A nanobody against a 4Fe-4S ferredoxin-type protein

The starting design is a nanobody that sits on its target, a 4Fe-4S ferredoxin-type domain-containing protein from TACK group archaea, using all three CDRs and part of its framework. The structures are computed rather than measured, as is every verdict on whether a swap helps, hurts or preserves binding.

Target: MAPAGVCWKPSTEFLTGDWKTYKPVRDLEKCTRCLLCVLFCPDGAIHWKSERGDIEFDYNFCKGCGICANECPTKAIEMKLE

Starting nanobody: QVQLQESGGGLVQPGGSLRLSCAASGSTSGILVEGWYRQDPGKGRELVALIGISGPTRYAGSVKGRFTISRDNAKNTVYLEMSSLKPEDTAVYYCNAALLIGPHRLRHFWGQGTQVTVSS

This is the structural model for those sequences.
């Protein structure tokens, strides 16, 4: 466990000046809307939208950690570089 | 197969409290996520709270600090403790369980719903 107050960022990602992040992309046919990704997202970037009856990613908060893709029980989420 | 039965709804005054129960029966070993949703007529189902089989929880912003979701594994029952109830909490509340039923296969089970009415 990292000490409190320590910022862990790879220095090479800052040095490129051209920061690329992986973003989760959902396969609508594979997704069962179980909301496990909503539950586990550490950034709180995944929401259930009642007006649409579906999941929505807020890419303004998503830091690209990939937990949602790794934990998805139907493999409906793929991390794509952007 | 899993059957879910909600109970504990009713009429309550603003500021009051209720405890909803969702009893699961049948083959419950595959449950990954359980949750409470609520719905007004003619609208989509709003997520209220989620609980994962390993213990983590998530709440809608409108109920955070007032509602608590919990699970009693011995009874296969999920609870929603509701306090400081407001008229806008009036809805039919549904319990949902998402179960792993095979490799990469998941199925939802829903209860029939229980009415909560908050009115002076």
């Amino acid at each position: 466990m990292a000490p409190a107050g320590v910022c862990w960022k790879p220095s090479t990602e800052f040095l490129t000046g051209d920061w690329k992040t992986y973003k989760p992309v959902r396969d609508l046919e594979k997704c069962t809307r179980c909301l496990l990704c909503v539950l586990f997202c550490p950034d709180g970037a995944i929401h259930w939208k009642s007006e649409r009856g579906d999941i929505e990613f807020d890419y303004n908060f998503c830091k690209g950690c990939g937990i949602c893709a790794n934990e998805c029980p139907t493999k409906a989420i793929e991390m794509k570089l952007e | 197969q899993v059957q879910l039965q909600e109970s504990g709804g009713g009429l309550v005054q603003p500021g009051g409290s209720l405890r909803l129960s969702c009893a699961a029966s049948g083959s419950t070993s595959g449950i990954l996520v359980e949750g409470w949703y609520r719905q007004d007529p003619g609208k989509g189902r709003e997520l209220v709270a989620l609980i994962g089989i390993s213990g983590p929880t998530r709440y809608a912003g409108s109920v955070k600090g007032r509602f608590t979701i919990s699970r009693d594994n011995a009874k296969n029952t999920v609870y929603l403790e509701m306090s400081s109830l407001k008229p806008e909490d009036t809805a039919v509340y549904y319990c949902n369980a998402a179960l792993l039923i095979g490799p990469h296969r998941l199925r939802h089970f829903w209860g029939q719903g229980t009415q909560v009415t908050v009115s002076s």

Numbering runs sequentially along each chain, with no antibody scheme. The nanobody's framework meets target Leu35 and Trp48, while CDR2 covers the short helix bearing Val38, Leu39 and Phe40, and CDR1 touches target Leu36 and Pro73. CDR3 spans two target loops, Thr32 to Cys34 and Pro73 to Lys75. Every swap is in the nanobody and is made on the current lead, the best design so far.

We begin with leucine in place of His104, a CDR3 residue that hydrogen-bonds to the backbone of target Pro73 and rests against Thr74 and Lys75. The swap produces a predicted gain in binding and becomes the current lead. Leucine gives up the hydrogen bond but keeps both other contacts, so nonpolar packing may matter more here.

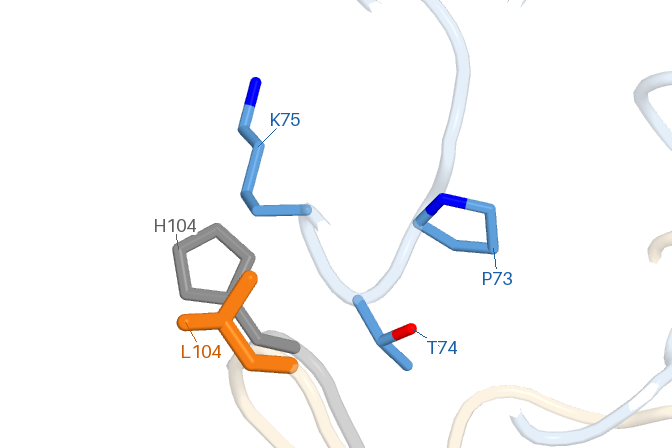
Leucine in place of His104, with the old side chain gray, the new one orange, and target Pro73, Thr74 and Lys75 blue. Throughout, dashed lines are the polar contacts of just the one model drawn; the text counts only contacts that most of the models share.

The next candidate has asparagine in place of Leu32, which lies against target Pro73 from CDR1, and tyrosine in place of Ser54, which grazes target Phe40 from CDR2. The pair is expected to weaken binding greatly, and no reliable complex emerges. Lost nonpolar contact or added bulk could be responsible; the two cannot be separated.

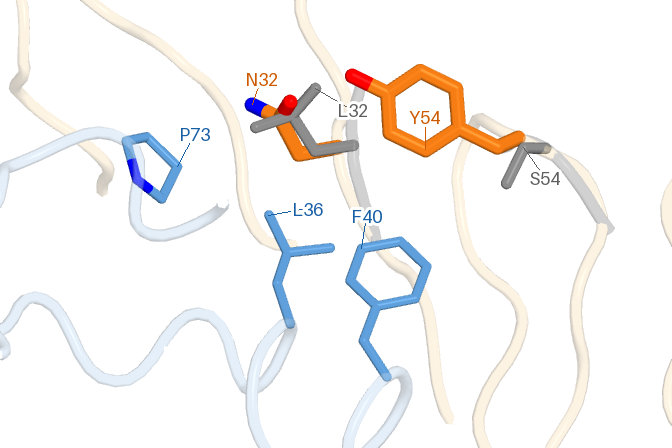
Asparagine in place of Leu32 and tyrosine in place of Ser54, with target Leu36, Phe40 and Pro73.

Now put valine in place of Leu32 and tyrosine in place of CDR3's Leu100, which only brushes the target Pro73 that Leu32 touches. What you get is a predicted improvement, and both swaps are kept. Val32 settles on target Leu36, while Tyr100 takes over Pro73. Nearby, the nanobody's Val33 shifts from target Leu36 to Cys34, its Arg58 gains Val38, and its Leu106 reaches Thr74. Aromatic rings often stack well on proline, though the credit here belongs to the pair.

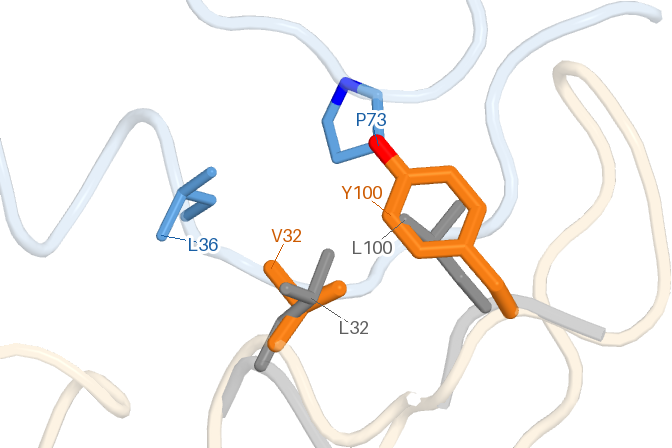
Valine in place of Leu32 and tyrosine in place of Leu100, with target Leu36 and Pro73.

Isoleucine in place of Tyr100 removes that ring from target Pro73. Per the model, it probably impairs recognition. Isoleucine still touches the proline, but the nanobody's Val33 returns to target Leu36 and its Leu106 loses Thr74. The tyrosine seems to help position its neighbors.

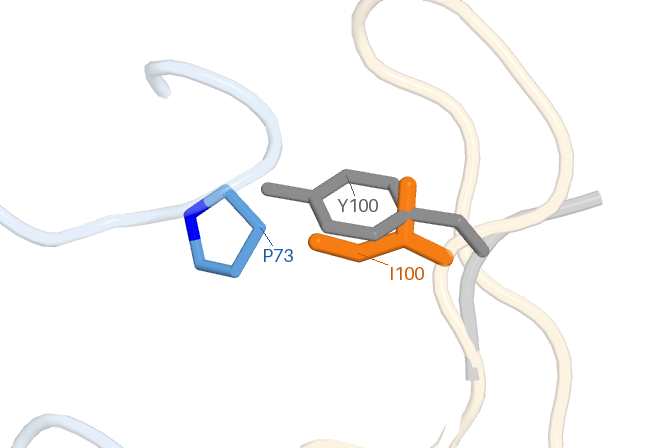
Isoleucine in place of Tyr100, with target Pro73.

Histidine in place of Leu104 restores the original residue beside target Thr74 and Lys75. This produces a predicted loss in binding. The hydrogen bond to target Pro73 returns, yet apparently does not repay the cost of partly burying a polar ring.

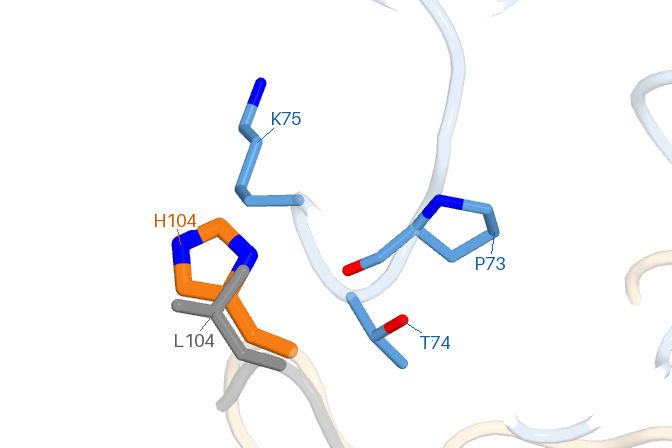
Histidine in place of Leu104, with target Pro73, Thr74 and Lys75.

In CDR2, Leu50 nestles among target Leu35, Val38 and Leu39. Alanine in place of Leu50 is expected to weaken binding severely. The model cannot place this candidate with confidence, plausibly because a methyl group leaves a hollow in the hydrophobic patch.

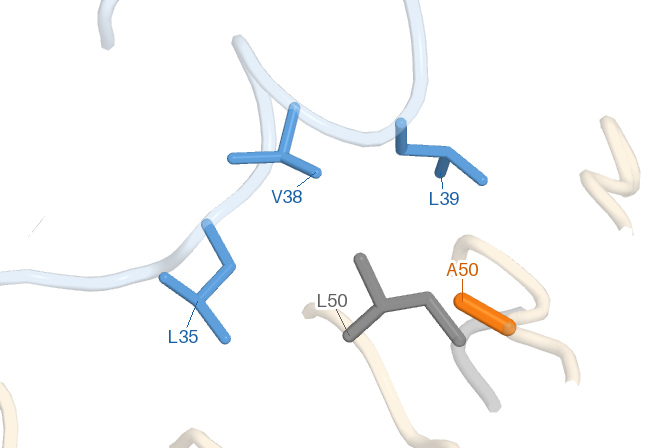
Alanine in place of Leu50, with target Leu35, Val38 and Leu39.

CDR3's His108 hydrogen-bonds to the backbone of target Thr32 and Arg33 and leans on Cys34. Introduce aspartate in place of His108 and you get a steep predicted decline, with no dependable pose. If the partners are backbone carbonyls, a carboxylate has no hydrogen to offer them.

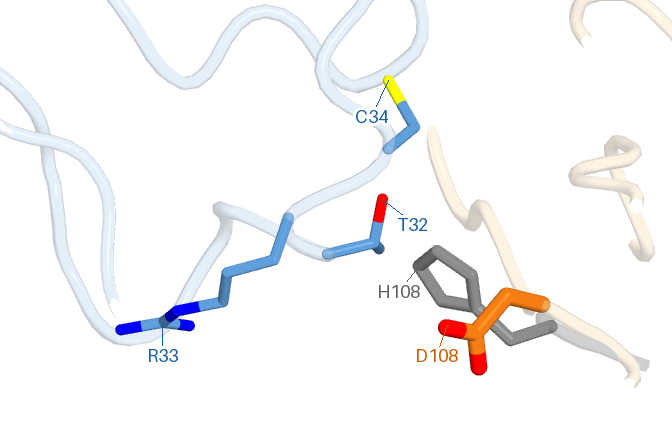
Aspartate in place of His108, overlaid on the earlier pose, with target Thr32, Arg33 and Cys34.

Glutamate in place of Gly52 adds a side chain where CDR2 just skims target Leu39. Per the model, it probably impairs recognition badly, and the docking becomes uncertain. A charge would likely sit poorly against this nonpolar helix, and room may be short.

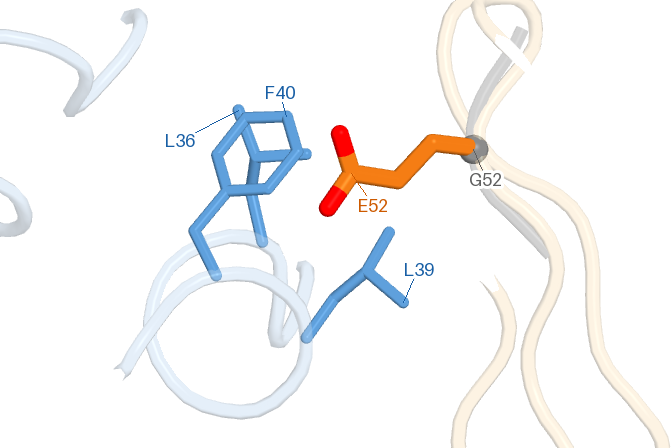
Glutamate in place of Gly52, overlaid on the earlier pose, with target Leu36, Leu39 and Phe40.

Asparagine in place of His108 revisits the contact with target Thr32, Arg33 and Cys34. Introduced into the current lead, it produces a predicted gain and is carried forward. Only the hydrogen bond to the Thr32 backbone remains, so the number of contacts does not explain the result. A compact, neutral amide may simply fit better, and unlike aspartate it can donate a hydrogen bond.

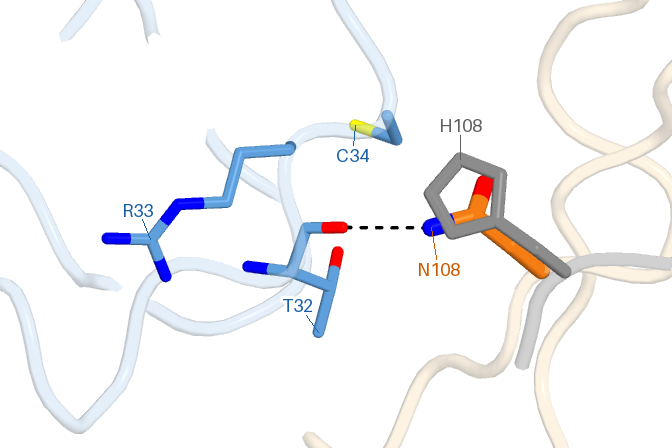
Asparagine in place of His108, with target Thr32, Arg33 and Cys34.

Isoleucine in place of Leu50 changes the shape presented to target Leu35, Val38 and Leu39. It is expected to weaken binding. Contact with Leu35 disappears, the nanobody's Arg58 stops packing against Val38, and its Val33 slips from Cys34 to Leu36. Branching nearer the backbone seems to fill this space less well.

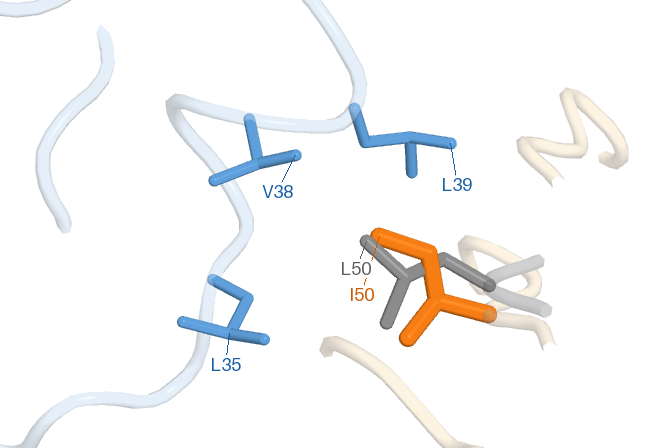
Isoleucine in place of Leu50, with target Leu35, Val38 and Leu39.

Take tyrosine in place of Gly52, at the edge of target Leu39, together with aspartate in place of Asn108, which bonds to the target's Thr32 backbone. You get a large predicted decline and no trustworthy pose. Aspartate alone was already damaging at 108, so this says little about the tyrosine.

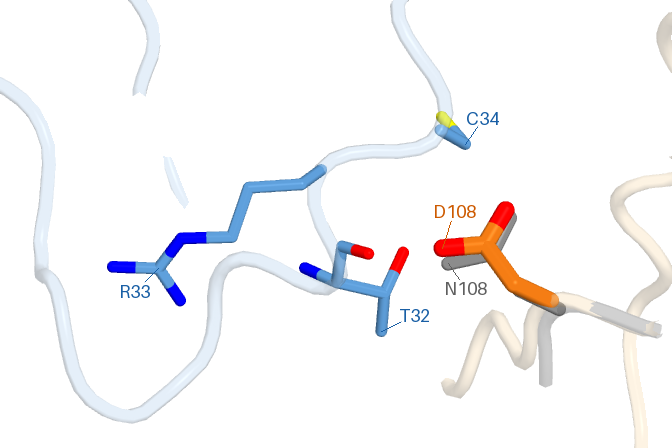
Aspartate in place of Asn108, overlaid on the earlier pose, with target Thr32, Arg33 and Cys34.

Valine in place of Leu50 shortens the side chain facing target Leu35, Val38 and Leu39. Per the model, recognition probably suffers greatly, and no convincing complex forms. Taken with alanine and isoleucine, this suggests the patch needs both leucine's reach and its shape.

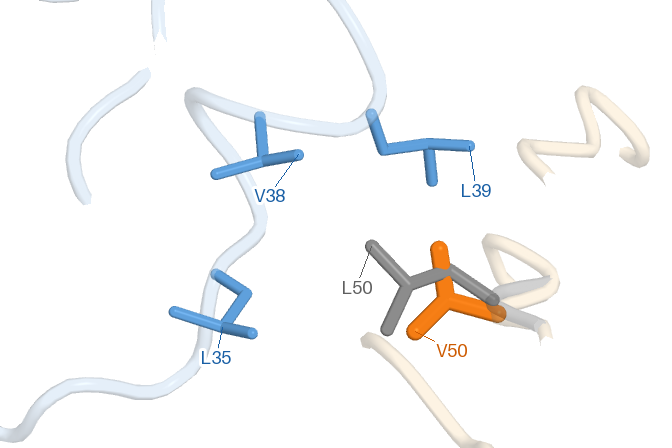
Valine in place of Leu50, overlaid on the earlier pose, with target Leu35, Val38 and Leu39.

Phenylalanine in place of Asn108 sets a hydrocarbon ring where the amide meets target Thr32. It produces a heavy predicted loss, leaving the pose unresolved. Histidine's ring was accommodated here, so the trouble may be phenylalanine's greater size or its inability to hydrogen-bond.

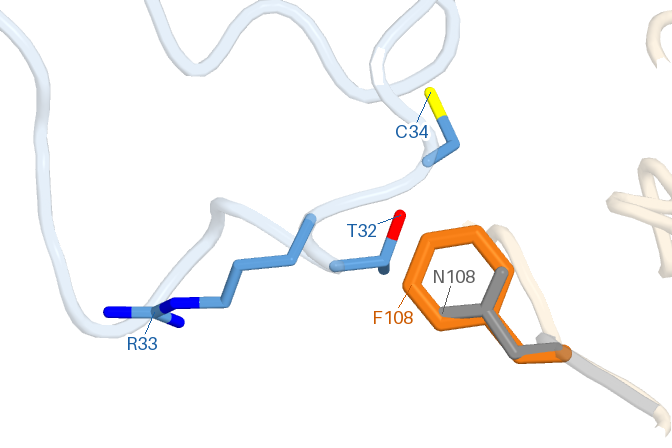
Phenylalanine in place of Asn108, overlaid on the earlier pose, with target Thr32, Arg33 and Cys34.

CDR3's Leu106 bridges the two target loops, touching Thr32, Cys34 and Pro73. Asparagine in place of Leu106 is expected to weaken binding sharply. It makes no stable contact, and the nanobody's Val33 moves from target Cys34 to Leu36. A polar amide presumably gains little in this largely nonpolar niche.

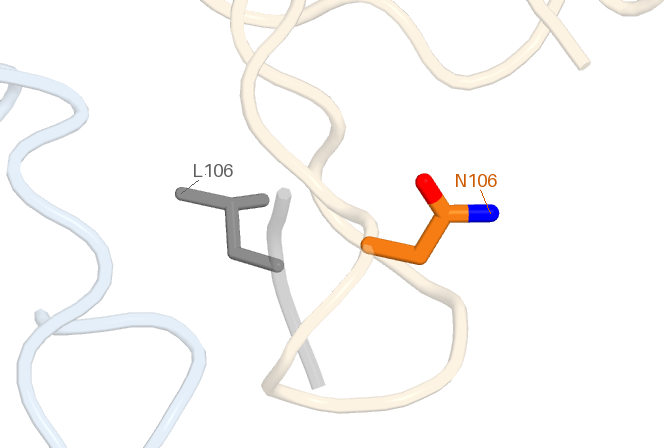
Asparagine in place of Leu106, with the old binder overlaid on the new pose and no target residue near enough to draw.

Introduce alanine in place of Leu106, at the same junction of target Thr32, Cys34 and Pro73, and you get a large predicted decline. Alanine only grazes target Thr32, Pro73 and Thr74. Being nonpolar is apparently not enough without the bulk to span the gap.

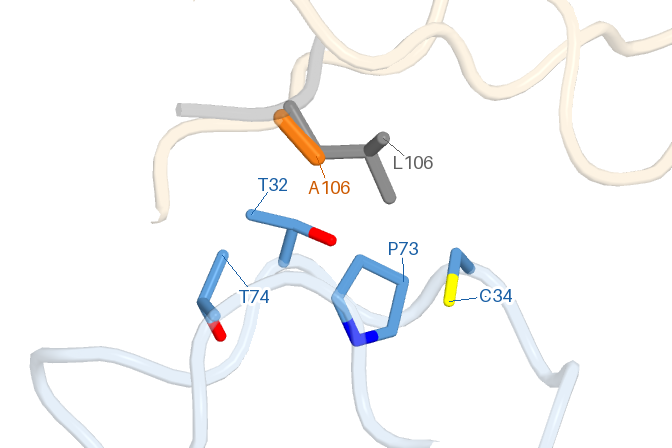
Alanine in place of Leu106, with target Thr32, Cys34, Pro73 and Thr74.

Tyrosine in place of Ala98 enlarges a CDR3 residue that rests on target Cys34. Per the model, it probably impairs recognition severely. The tyrosine keeps Cys34, adds packing against target Thr32 and hydrogen-bonds to its backbone, but the nanobody's Asn108 loses its own bond there. The ring appears to crowd out a more useful partner.

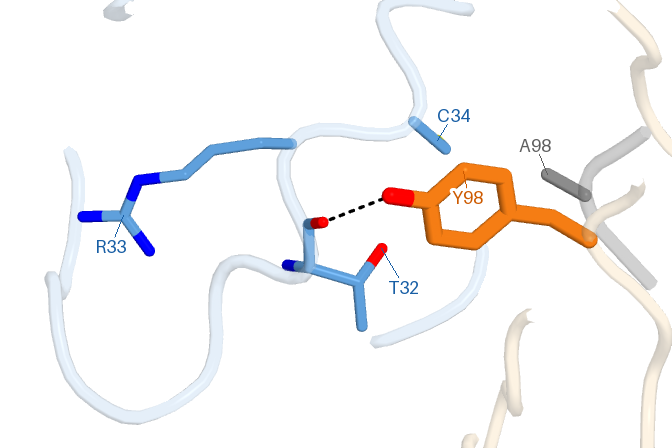
Tyrosine in place of Ala98, with target Thr32, Arg33 and Cys34.

Aspartate in place of Gly52 brings a short acid to the spot bordering target Leu39. It produces a large predicted loss, with no credible pose. As with glutamate, the cause could be charge, crowding or the loss of glycine's flexibility.

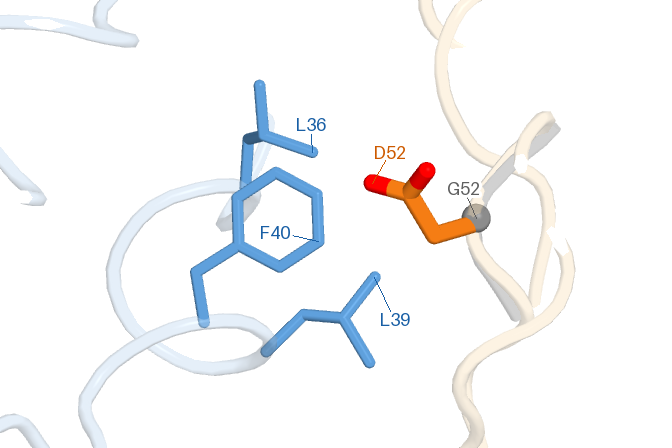
Aspartate in place of Gly52, overlaid on the earlier pose, with target Leu36, Leu39 and Phe40.

Tryptophan in place of Tyr100 offers target Pro73 a broader ring. It is expected to weaken binding greatly. The proline contact persists, and the nanobody's Asn108 even gains a hydrogen bond to the target's Arg33 backbone, so the contacts do not account for the drop.

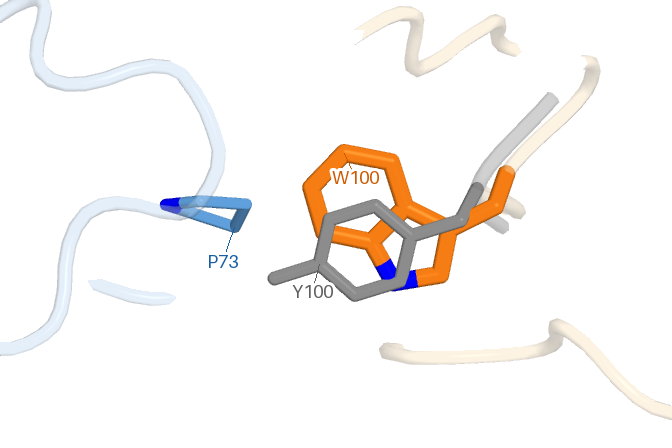
Tryptophan in place of Tyr100, with target Pro73.

Combine alanine in place of Val33, which touches target Cys34 from CDR1, with phenylalanine in place of Asn108, the partner of target Thr32. You get a steep predicted decline and no settled pose. Phenylalanine did as much alone, so the alanine's effect remains unknown.

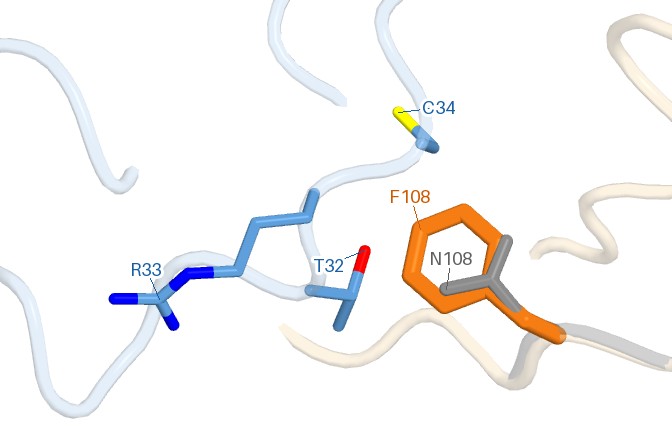
Phenylalanine in place of Asn108, overlaid on the earlier pose, with target Thr32, Arg33 and Cys34.

The best design overall carries Val32, Tyr100, Leu104 and Asn108. It is predicted to bind far better than the start, though its modelled interface is only moderately confident.

Final nanobody: QVQLQESGGGLVQPGGSLRLSCAASGSTSGIVVEGWYRQDPGKGRELVALIGISGPTRYAGSVKGRFTISRDNAKNTVYLEMSSLKPEDTAVYYCNAALYIGPLRLRNFWGQGTQVTVSS

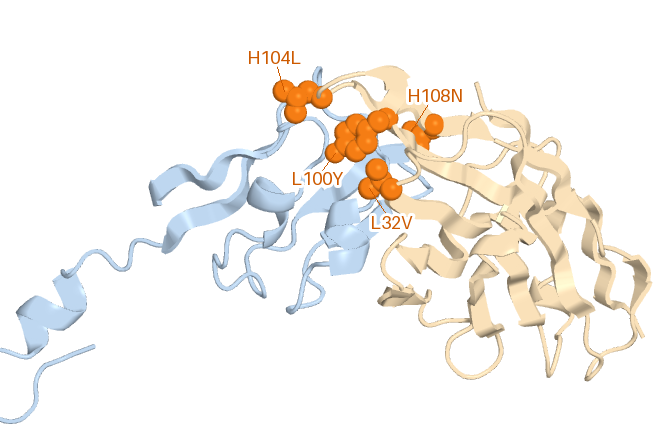
The whole final complex, with the target pale blue, the nanobody pale orange and the changed side chains as orange spheres.

The predictions favor well-fitted nonpolar side chains on this target, with a few hydrogen bonds to its backbone. The nanobody needs leucine at 50 against target Leu35, Val38 and Leu39, and leucine at 106 between target Thr32, Cys34 and Pro73. Tyrosine at 100 suits target Pro73, alongside valine at 32 on target Leu36. Position 108 prefers a small, neutral hydrogen-bond donor facing target Thr32. Leucine beats histidine at 104, although it is not among the final model's steady contacts. The nanobody's Tyr37, Arg45, Leu47, Pro56 and Arg58 also carry the interface, but were never varied.

The predictions argue against shrinking either of the leucines at 50 and 106, making 106 polar, placing an acid at 52 or 108, and putting bulky aromatics at 98 or 108. Glycine at 52 and alanine at 98 are best kept, and neither isoleucine nor tryptophan stands in for tyrosine at 100.